# Fitting a minibinder to a phage protein

A tyrosine sits in a loop of this phage protein, offering a broad ring to pack against and a hydroxyl for hydrogen bonding. It belongs to the site addressed by a 75-residue minibinder with two helices joined by an acidic loop.

The target: MSRNIENTRIDKAEYKRIMTNRINEVLESEKGTDFNALIFKGYIEKNGANNLVLSLNQEGHRVITPYGTRKWLTTDIREWVLREENQKNINKDLADIVITMINYTGKASFEQRLFRSMKKVFKL

The starting binder: SERKEEIERQLIVAIEEFKRLIADYFGLDDGDFDDGDDEKYRRRNRRQRRQDIIEALILLLPFIIKLIIELIEVS

Predicted complex (target, then binder):
Amino acid sequence: MSRNIENTRIDKAEYKRIMTNRINEVLESEKGTDFNALIFKGYIEKNGANNLVLSLNQEGHRVITPYGTRKWLTTDIREWVLREENQKNINKDLADIVITMINYTGKASFEQRLFRSMKKVFKL
Amino acid sequence: SERKEEIERQLIVAIEEFKRLIADYFGLDDGDFDDGDDEKYRRRNRRQRRQDIIEALILLLPFIIKLIIELIEVS
Repeated sequence: MSRNIENTRIDKAEYKRIMTNRINEVLESEKGTDFNALIFKGYIEKNGANNLVLSLNQEGHRVITPYGTRKWLTTDIREWVLREENQKNINKDLADIVITMINYTGKASFEQRLFRSMKKVFKL
Repeated sequence: SERKEEIERQLIVAIEEFKRLIADYFGLDDGDFDDGDDEKYRRRNRRQRRQDIIEALILLLPFIIKLIIELIEVS
């Protein structure tokens, strides 16, 4: 029988371990290796849009626009993630977590945003 | 005309892109919540990102000007 994590006394280190294990399970559950999976998984794995964009550009990925081909920008990550067709092609929990994080407006570290978003998506 | 309406539509989209890029340029100082606190690393990343935005603007501005000229020509 599983318990709600909120009903158990958990020190800070144990909470972090549980949440880290949970997000890793979500990441592993997404089997796709396509570009869409690269974006959604990469947002978590690279600790945010800034690092993800740097990685994409370093690997030679570019954005094709009506005015030319250019490097990825953080706003492109937001637009990609919020496009409904991209959300449908990815693990639902992963998509919901990334969408929640992208829409987070408070001042918080990446880890805090991640754990708060996971609590919302998993109703903890 | 159909051509005028298409040029107007493209121009609206391009101007909105321009506004978005400008907003991103000025909003980058607190935009990503990295867990690392190395100020030198954060400053370098911010500078690189602002440079990338400038590169995008250099491409976008001539495109907007081209659309304005085309719109004048069909009006």

Every structure and binding effect here is a model's prediction, presumably a reasonable guess, but never a measurement. Each variant makes swaps in the binder's parent sequence, the best design so far.

## The tyrosine and the second helix

Binder Leu60, in the second helix, packs against that tyrosine, the target's Tyr67. What does a larger side chain, p.Leu60Trp, do here? The modelled interaction gets weaker. Tryptophan still meets Tyr67, and contacts appear elsewhere with the target's Arg70, Lys71 and Thr74, so the contacts alone do not explain the loss.

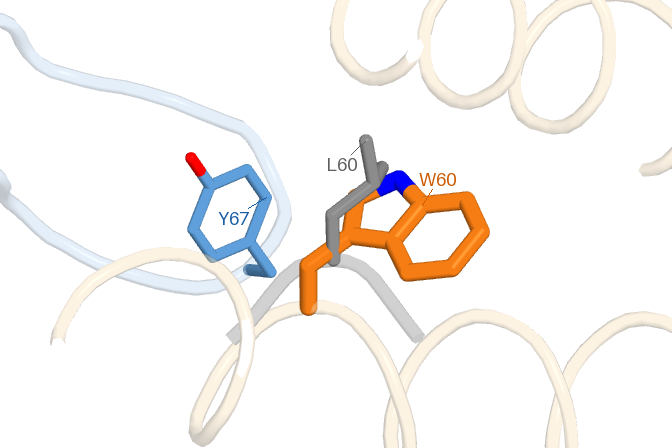
The p.Leu60Trp swap beside Tyr67, with the old side chain gray, the new one orange and the target blue. Each close-up shows one of several predicted models, with close polar atoms joined by dashes; a bond that most other predictions lack is treated as absent in the text.

Binder Asp35 hydrogen-bonds to target Ser109, Asp52 forms a salt bridge with target Lys71, and Leu59 lies against Tyr67. How does p.Asp35Pro/p.Asp52Leu/p.Leu59Ala fare? It is predicted to impair binding. All three keep their partners, and Leu52 also reaches target Leu73, but packing replaces both polar bonds. That exchange, or alanine's smaller surface, may be the cost.

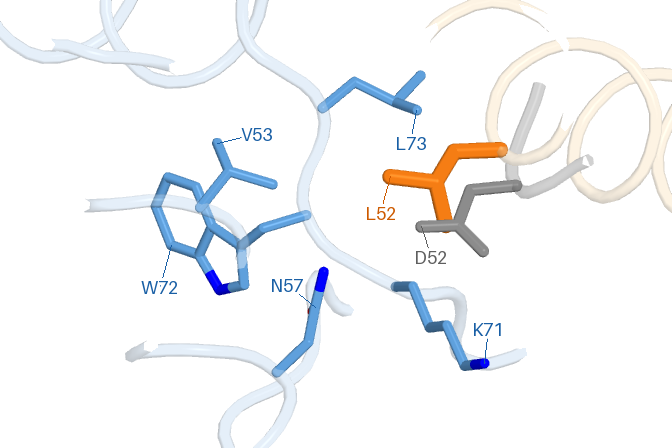
The p.Asp52Leu swap with target Lys71 and Leu73.

In the binder's loop, Phe33 makes a backbone hydrogen bond with target Phe110. Binder Arg49 hydrogen-bonds to target Asn50, while Ala56 grazes target Tyr67, Arg70 and Leu73. What follows from p.Phe33Thr/p.Arg49Lys/p.Ala56Leu? The predicted effect is strongly negative. Leu56 settles against Arg70, but both hydrogen bonds vanish and binder Ile53 leaves Leu73. The damage may be shared among the swaps.

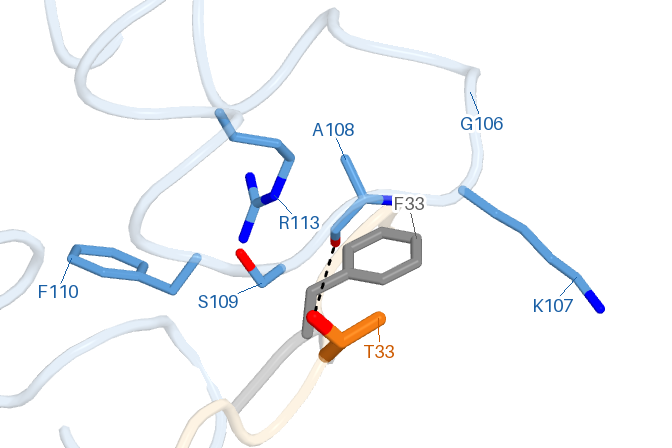
The p.Phe33Thr swap near target Phe110 and Arg113.

Binder Arg49 both bonds to and rests on target Asn50. What if it alone changes, as p.Arg49Met? The modelled interaction stays about the same. Methionine gives up the hydrogen bond but packs against target Asn50 and Leu54, suggesting that nonpolar contact can stand in for it.

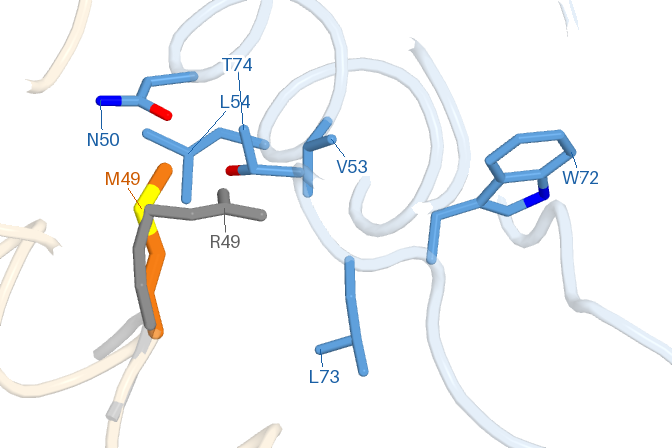
The p.Arg49Met swap among target Asn50, Val53 and Leu54.

Binder Phe63 covers target Pro66 and Tyr67, Asp35 bonds to target Ser109, and Ala56 sits just off target Arg70. Where does p.Asp35Pro/p.Ala56Lys/p.Phe63Ser lead? It is predicted to impair binding severely, and the model cannot place the binder with confidence. Losing the aromatic ring and bringing a positive charge near Arg70 are both plausible causes.

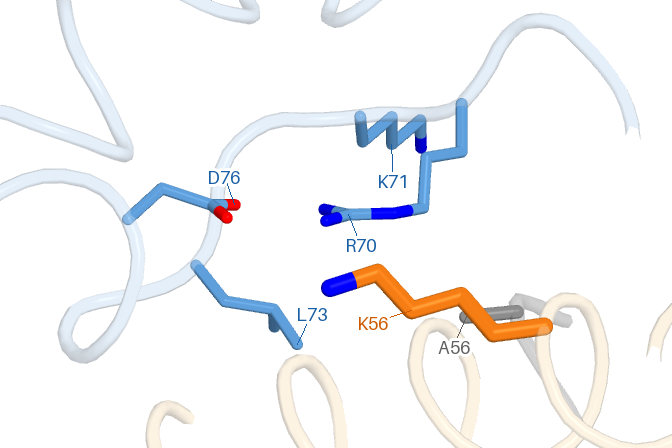
The p.Ala56Lys swap near target Arg70, Lys71 and Leu73.

## Around Leu73, Lys71 and Tyr67

Leu21, in the binder's first helix, only brushes target Leu73. Can moving a methyl group, as in p.Leu21Ile, matter? The modelled interaction gets stronger, and this variant becomes the parent sequence. Ile21 now packs against Leu73, and binder Asp52 rests on target Lys71. Branching nearer the backbone probably fits this hydrophobic spot more closely.

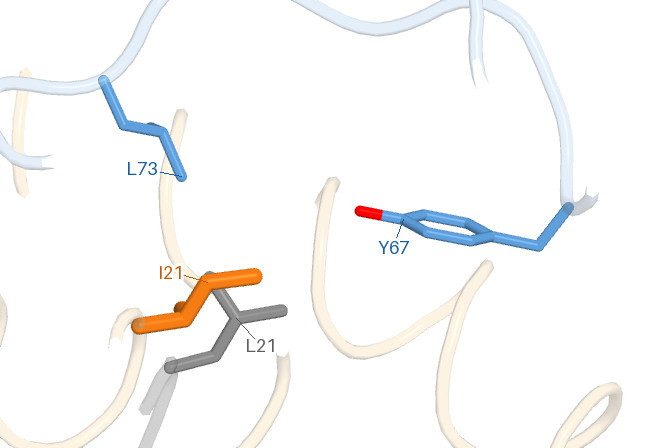
The p.Leu21Ile swap with target Leu73 and Tyr67.

In this parent, binder Phe33 leans on target Ala108, Glu55 skims target Lys71, and Leu59 meets Tyr67. What about p.Phe33Met/p.Glu55Ala/p.Leu59Phe? The modelled interaction gets much weaker. Phe59 keeps Tyr67, but Met33 makes only glancing contact and Ala55 nothing lasting. Binder Arg20 gains a salt bridge to target Asp76 while nearing the like charge of target Arg70. A loosened loop may contribute, though no swap is isolated.

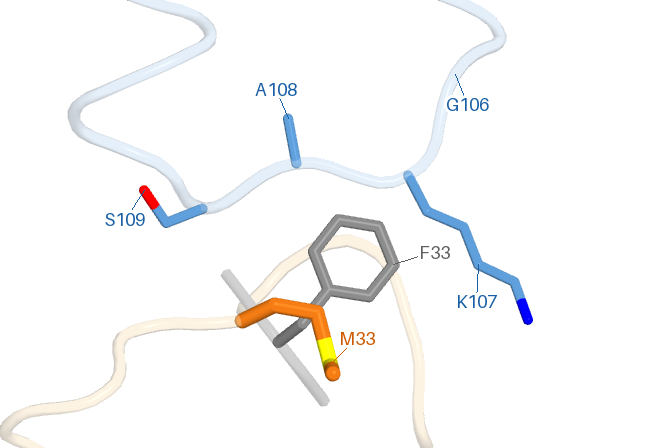
The p.Phe33Met swap beside target Ala108 and Ser109.

Binder Leu60 still lies on Tyr67. How does a polar residue of similar size, p.Leu60Asn, compare? The predicted effect is negative. Asparagine keeps the contact, and binder Glu55 gains a salt bridge to target Lys71. An amide probably suits the ring less well than leucine does, and it also favors helices less.

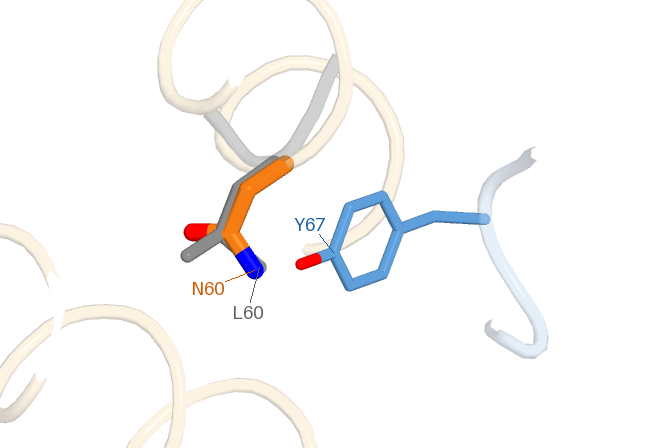
The p.Leu60Asn swap beside target Tyr67.

Binder Arg20 pairs with target Glu79, Ala56 lightly meets target Arg70, and Phe63 covers target Pro66 and Tyr67. What comes of p.Arg20Thr/p.Ala56Lys/p.Phe63Trp? The predicted effect is sharply negative, with no reliable placement of the binder. Lys56 featured in the earlier collapse too, which makes it a suspect, but threonine also cannot form the salt bridge and tryptophan adds bulk.

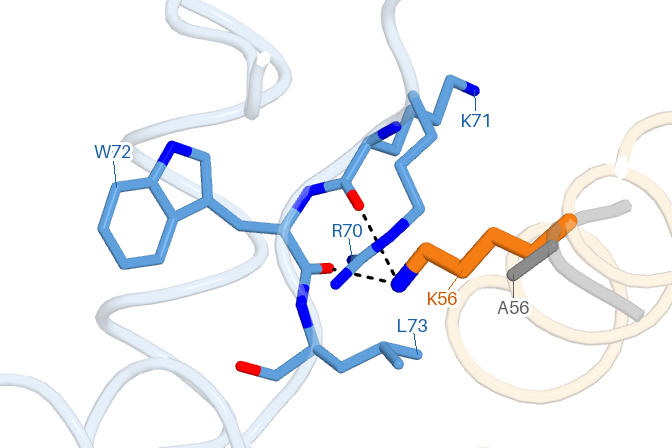
The p.Ala56Lys swap with target Arg70, Lys71, Trp72 and Leu73.

## From the Asn50 helix to the tyrosine

Binder Asp35 now has no stable partner, Arg49 bonds to target Asn50, and Asp52 pairs with target Lys71. How does p.Asp35Glu/p.Arg49Leu/p.Asp52Asn turn out? It is predicted to improve binding, and all three swaps enter the parent sequence alongside Ile21.

Leu49 spreads over target Asn50, Val53 and Leu54. Asn52 stays against Lys71 while binder Glu55 takes over the salt bridge, and Glu35 remains free. Binder Asp34 gains a hydrogen bond to target Asn47, though Asp24 loses one to target Thr74. Leucine's fit is an appealing explanation, but methionine here changed little, and the credit belongs to the set.

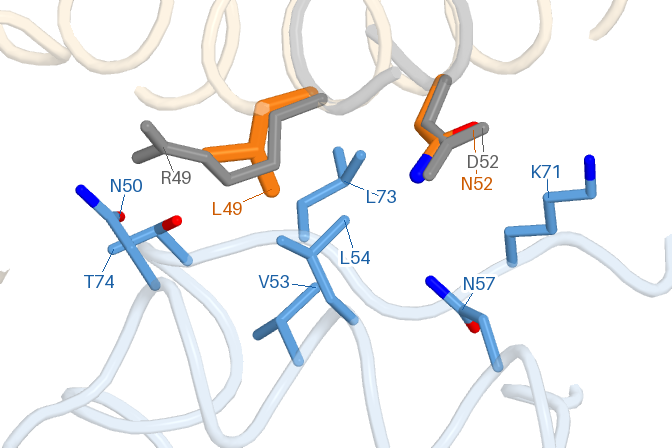
The p.Arg49Leu/p.Asp52Asn swaps with target Asn50, Val53, Leu54 and Lys71.

Could lysine's long chain take over from binder Leu60 against Tyr67, as p.Leu60Lys? The swap is predicted to impair binding. Lysine reaches the ring, but binder Glu17 stops packing on it, Phe63 leaves target Pro66, and the bridge from Glu55 to target Lys71 breaks. With larger, polar and charged replacements all falling short, leucine's compact, nonpolar shape seems to matter.

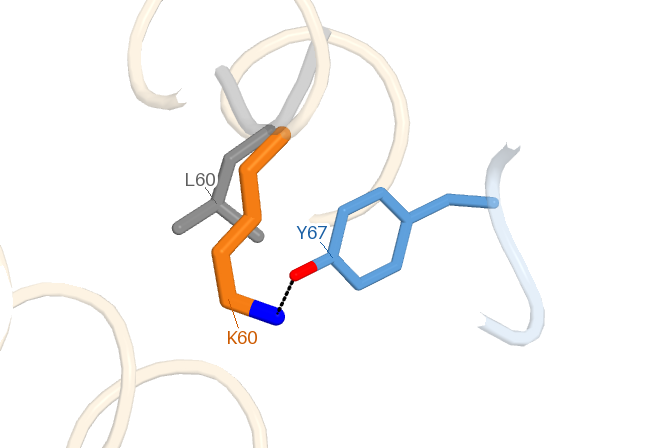
The p.Leu60Lys swap beside target Tyr67.

Binder Asp32 now pairs with target Arg113, Asp34 bonds to target Asn47, and Leu49 covers the helix bearing target Leu54. What happens with p.Asp32Tyr/p.Asp34Asn/p.Leu49Pro? The modelled interaction gets weaker. The binder shifts, both polar links disappear, and Asn34 moves to target Lys107. Pro49 hardly reaches Leu54, which binder Asn45 and Gln48 also leave. Proline may distort this stretch of helix.

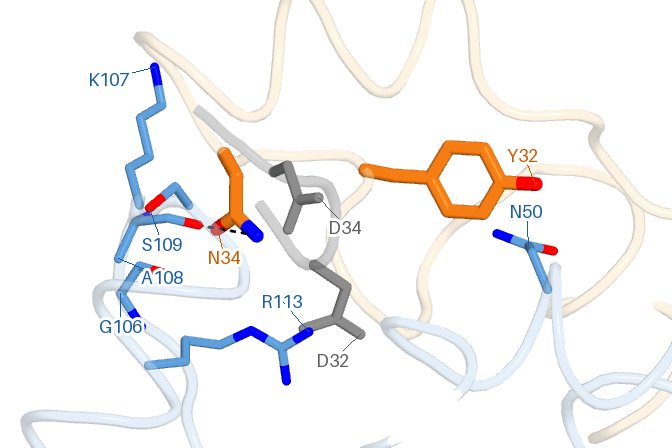
The p.Asp32Tyr/p.Asp34Asn swaps near target Asn50, Lys107 and Arg113, with the old binder overlaid on the new pose.

Binder Phe63 rests on target Pro66 and Tyr67. Does adding a hydroxyl, p.Phe63Tyr, make a difference? The predicted effect is neutral, so phenylalanine stays. Tyrosine keeps both partners, suggesting that the shared ring does the work.

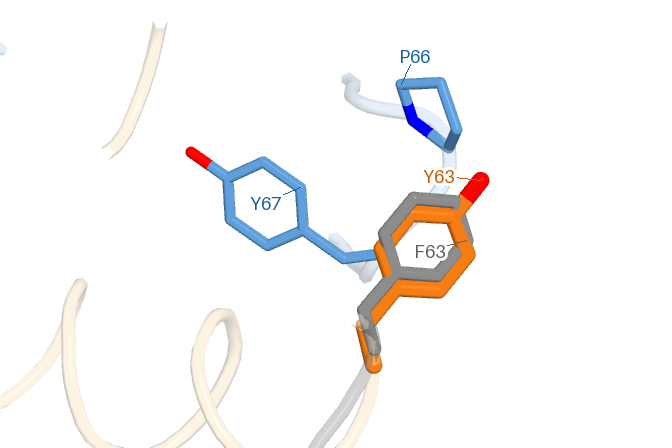
The p.Phe63Tyr swap against target Pro66 and Tyr67.

## The charged neighbors of the first helix

Binder Arg20 lies along target Thr75 and Glu79, Asp34 bonds to target Asn47, and Leu60 meets Tyr67. What does p.Arg20Asp/p.Asp34Gln/p.Leu60Pro bring? The modelled interaction gets far weaker. Asp20 puts a negative charge beside Glu79, and Gln34 touches Asn47 without the bond. Pro60 still meets Tyr67, but binder Glu17 loses its hydrogen bond there. Repulsion and a disturbed helix could both contribute.

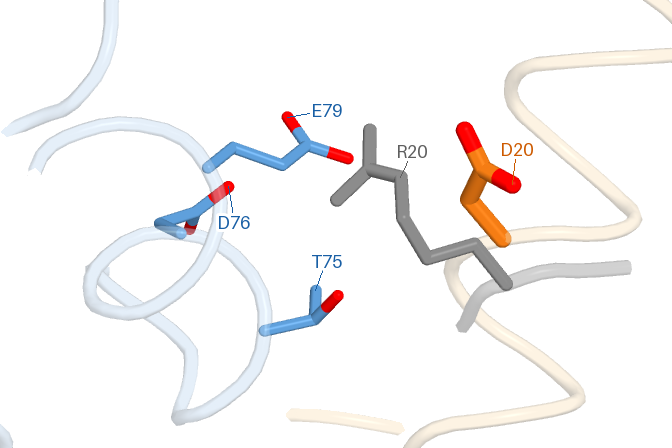
The p.Arg20Asp swap near target Thr75, Asp76 and Glu79.

Binder Glu17 hydrogen-bonds to Tyr67 and pairs with target Arg70, with Ala56 and Leu59 also near the tyrosine. How is p.Glu17Arg/p.Ala56Met/p.Leu59Phe received? It is predicted to impair binding greatly, and no trustworthy complex emerges. Arginine would turn attraction to Arg70 into repulsion, while the two larger side chains may crowd the interface.

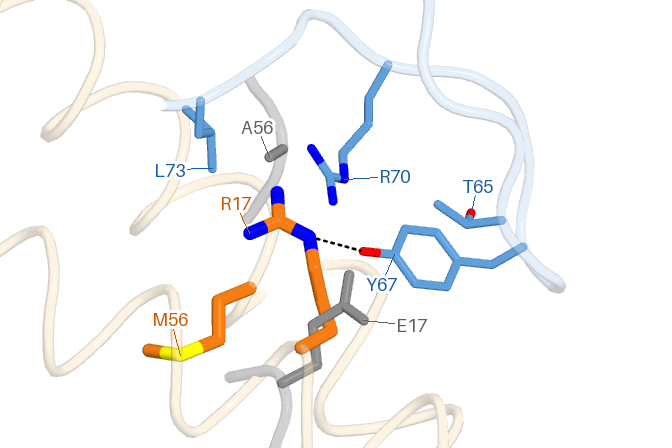
The p.Glu17Arg/p.Ala56Met swaps around target Tyr67, Arg70 and Leu73.

## The binder's loop and the start of its second helix

Binder Asp30 has no consistent contact with the target. Does its charge count, as p.Asp30Asn tests? The modelled interaction is essentially unchanged, and the parent stands. Asparagine finds no regular partner either, as expected of a position outside the interface.

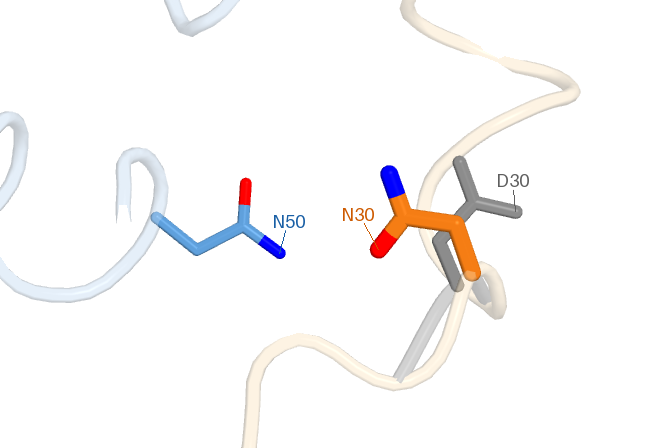
The p.Asp30Asn swap with target Asn50.

Binder Asp32 holds the salt bridge to target Arg113. What does p.Asp32Tyr do on its own? Predicted binding holds level, and aspartate is kept. The ring packs against target Tyr43, Ala49 and Thr74, perhaps offsetting the lost bridge, Asp34's lost bond and Ile53's departure from target Leu73. The earlier decline with Tyr32 therefore probably involved its companion swaps.

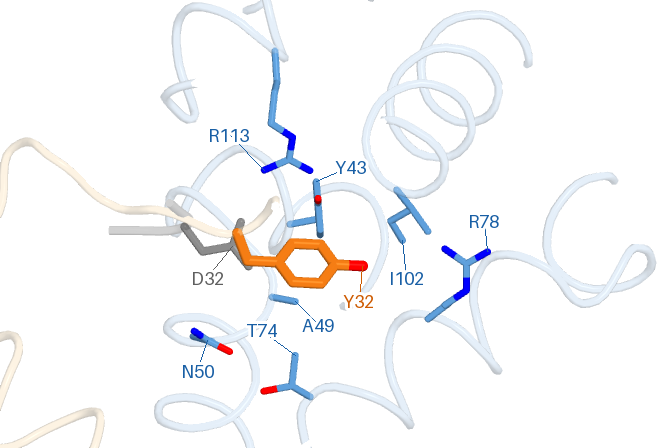
The p.Asp32Tyr swap among target Tyr43, Ala49, Thr74 and Arg113.

Binder Gln48 leans on target Leu54. What if it gains a charge, as p.Gln48Glu? The predicted effect is negligible, so glutamine remains. Glutamate packs on Leu54 too, presumably through the carbon chain the two residues share.

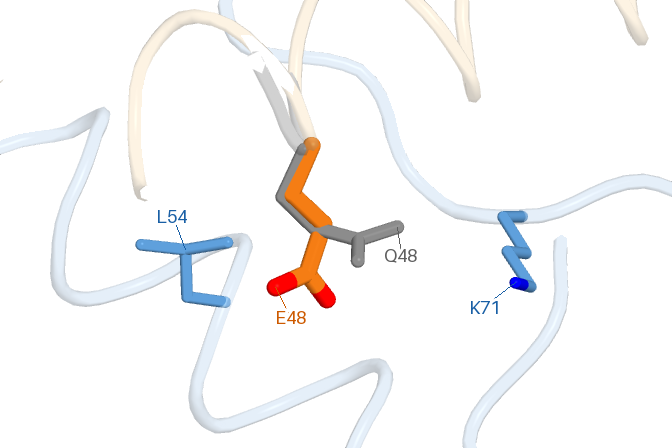
The p.Gln48Glu swap with target Leu54 and Lys71.

## What the target favors

The best design carries p.Leu21Ile/p.Asp35Glu/p.Arg49Leu/p.Asp52Asn. It is predicted to bind better than the starting binder, with a confidently modelled interface.

Its sequence: SERKEEIERQLIVAIEEFKRIIADYFGLDDGDFDEGDDEKYRRRNRRQLRQNIIEALILLLPFIIKLIIELIEVS

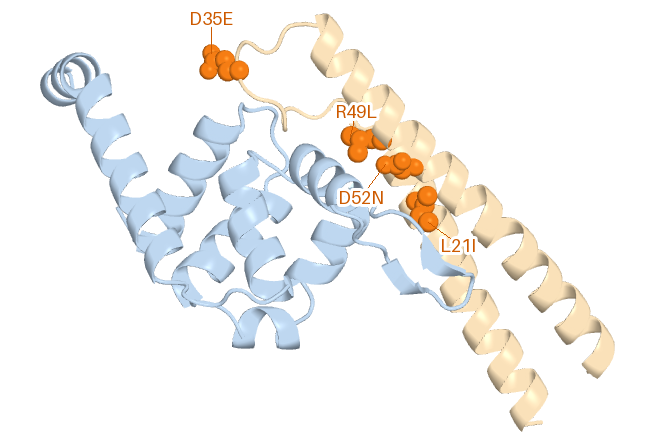
The final complex, with the target pale blue, the binder pale orange and the changed side chains as orange spheres.

The predictions favor nonpolar cover for the target's Pro66 and Tyr67, from binder Leu59, Leu60 and a phenylalanine or tyrosine at 63. Target Leu73 is met by binder Ile21 and Ile53, with isoleucine preferred over leucine at 21. Leucine at binder position 49 suits target Val53 and Leu54, though its benefit appears only alongside other swaps.

Polar contacts frame these patches. Binder Glu17 engages target Tyr67 and Arg70, Glu55 pairs with target Lys71, Arg20 lies by target Glu79, and Asp24 bonds to the backbone of target Thr74 and Thr75. Binder positions 30, 32 and 48 tolerate the single swaps tried.

The clearest thing to avoid is replacing binder Leu60 with a bulky, polar or charged residue. On the less certain evidence of combined swaps, the predictions also disfavor enlarging Ala56, replacing Phe33, putting proline in the second helix, and reversing the charges at binder positions 17 and 20.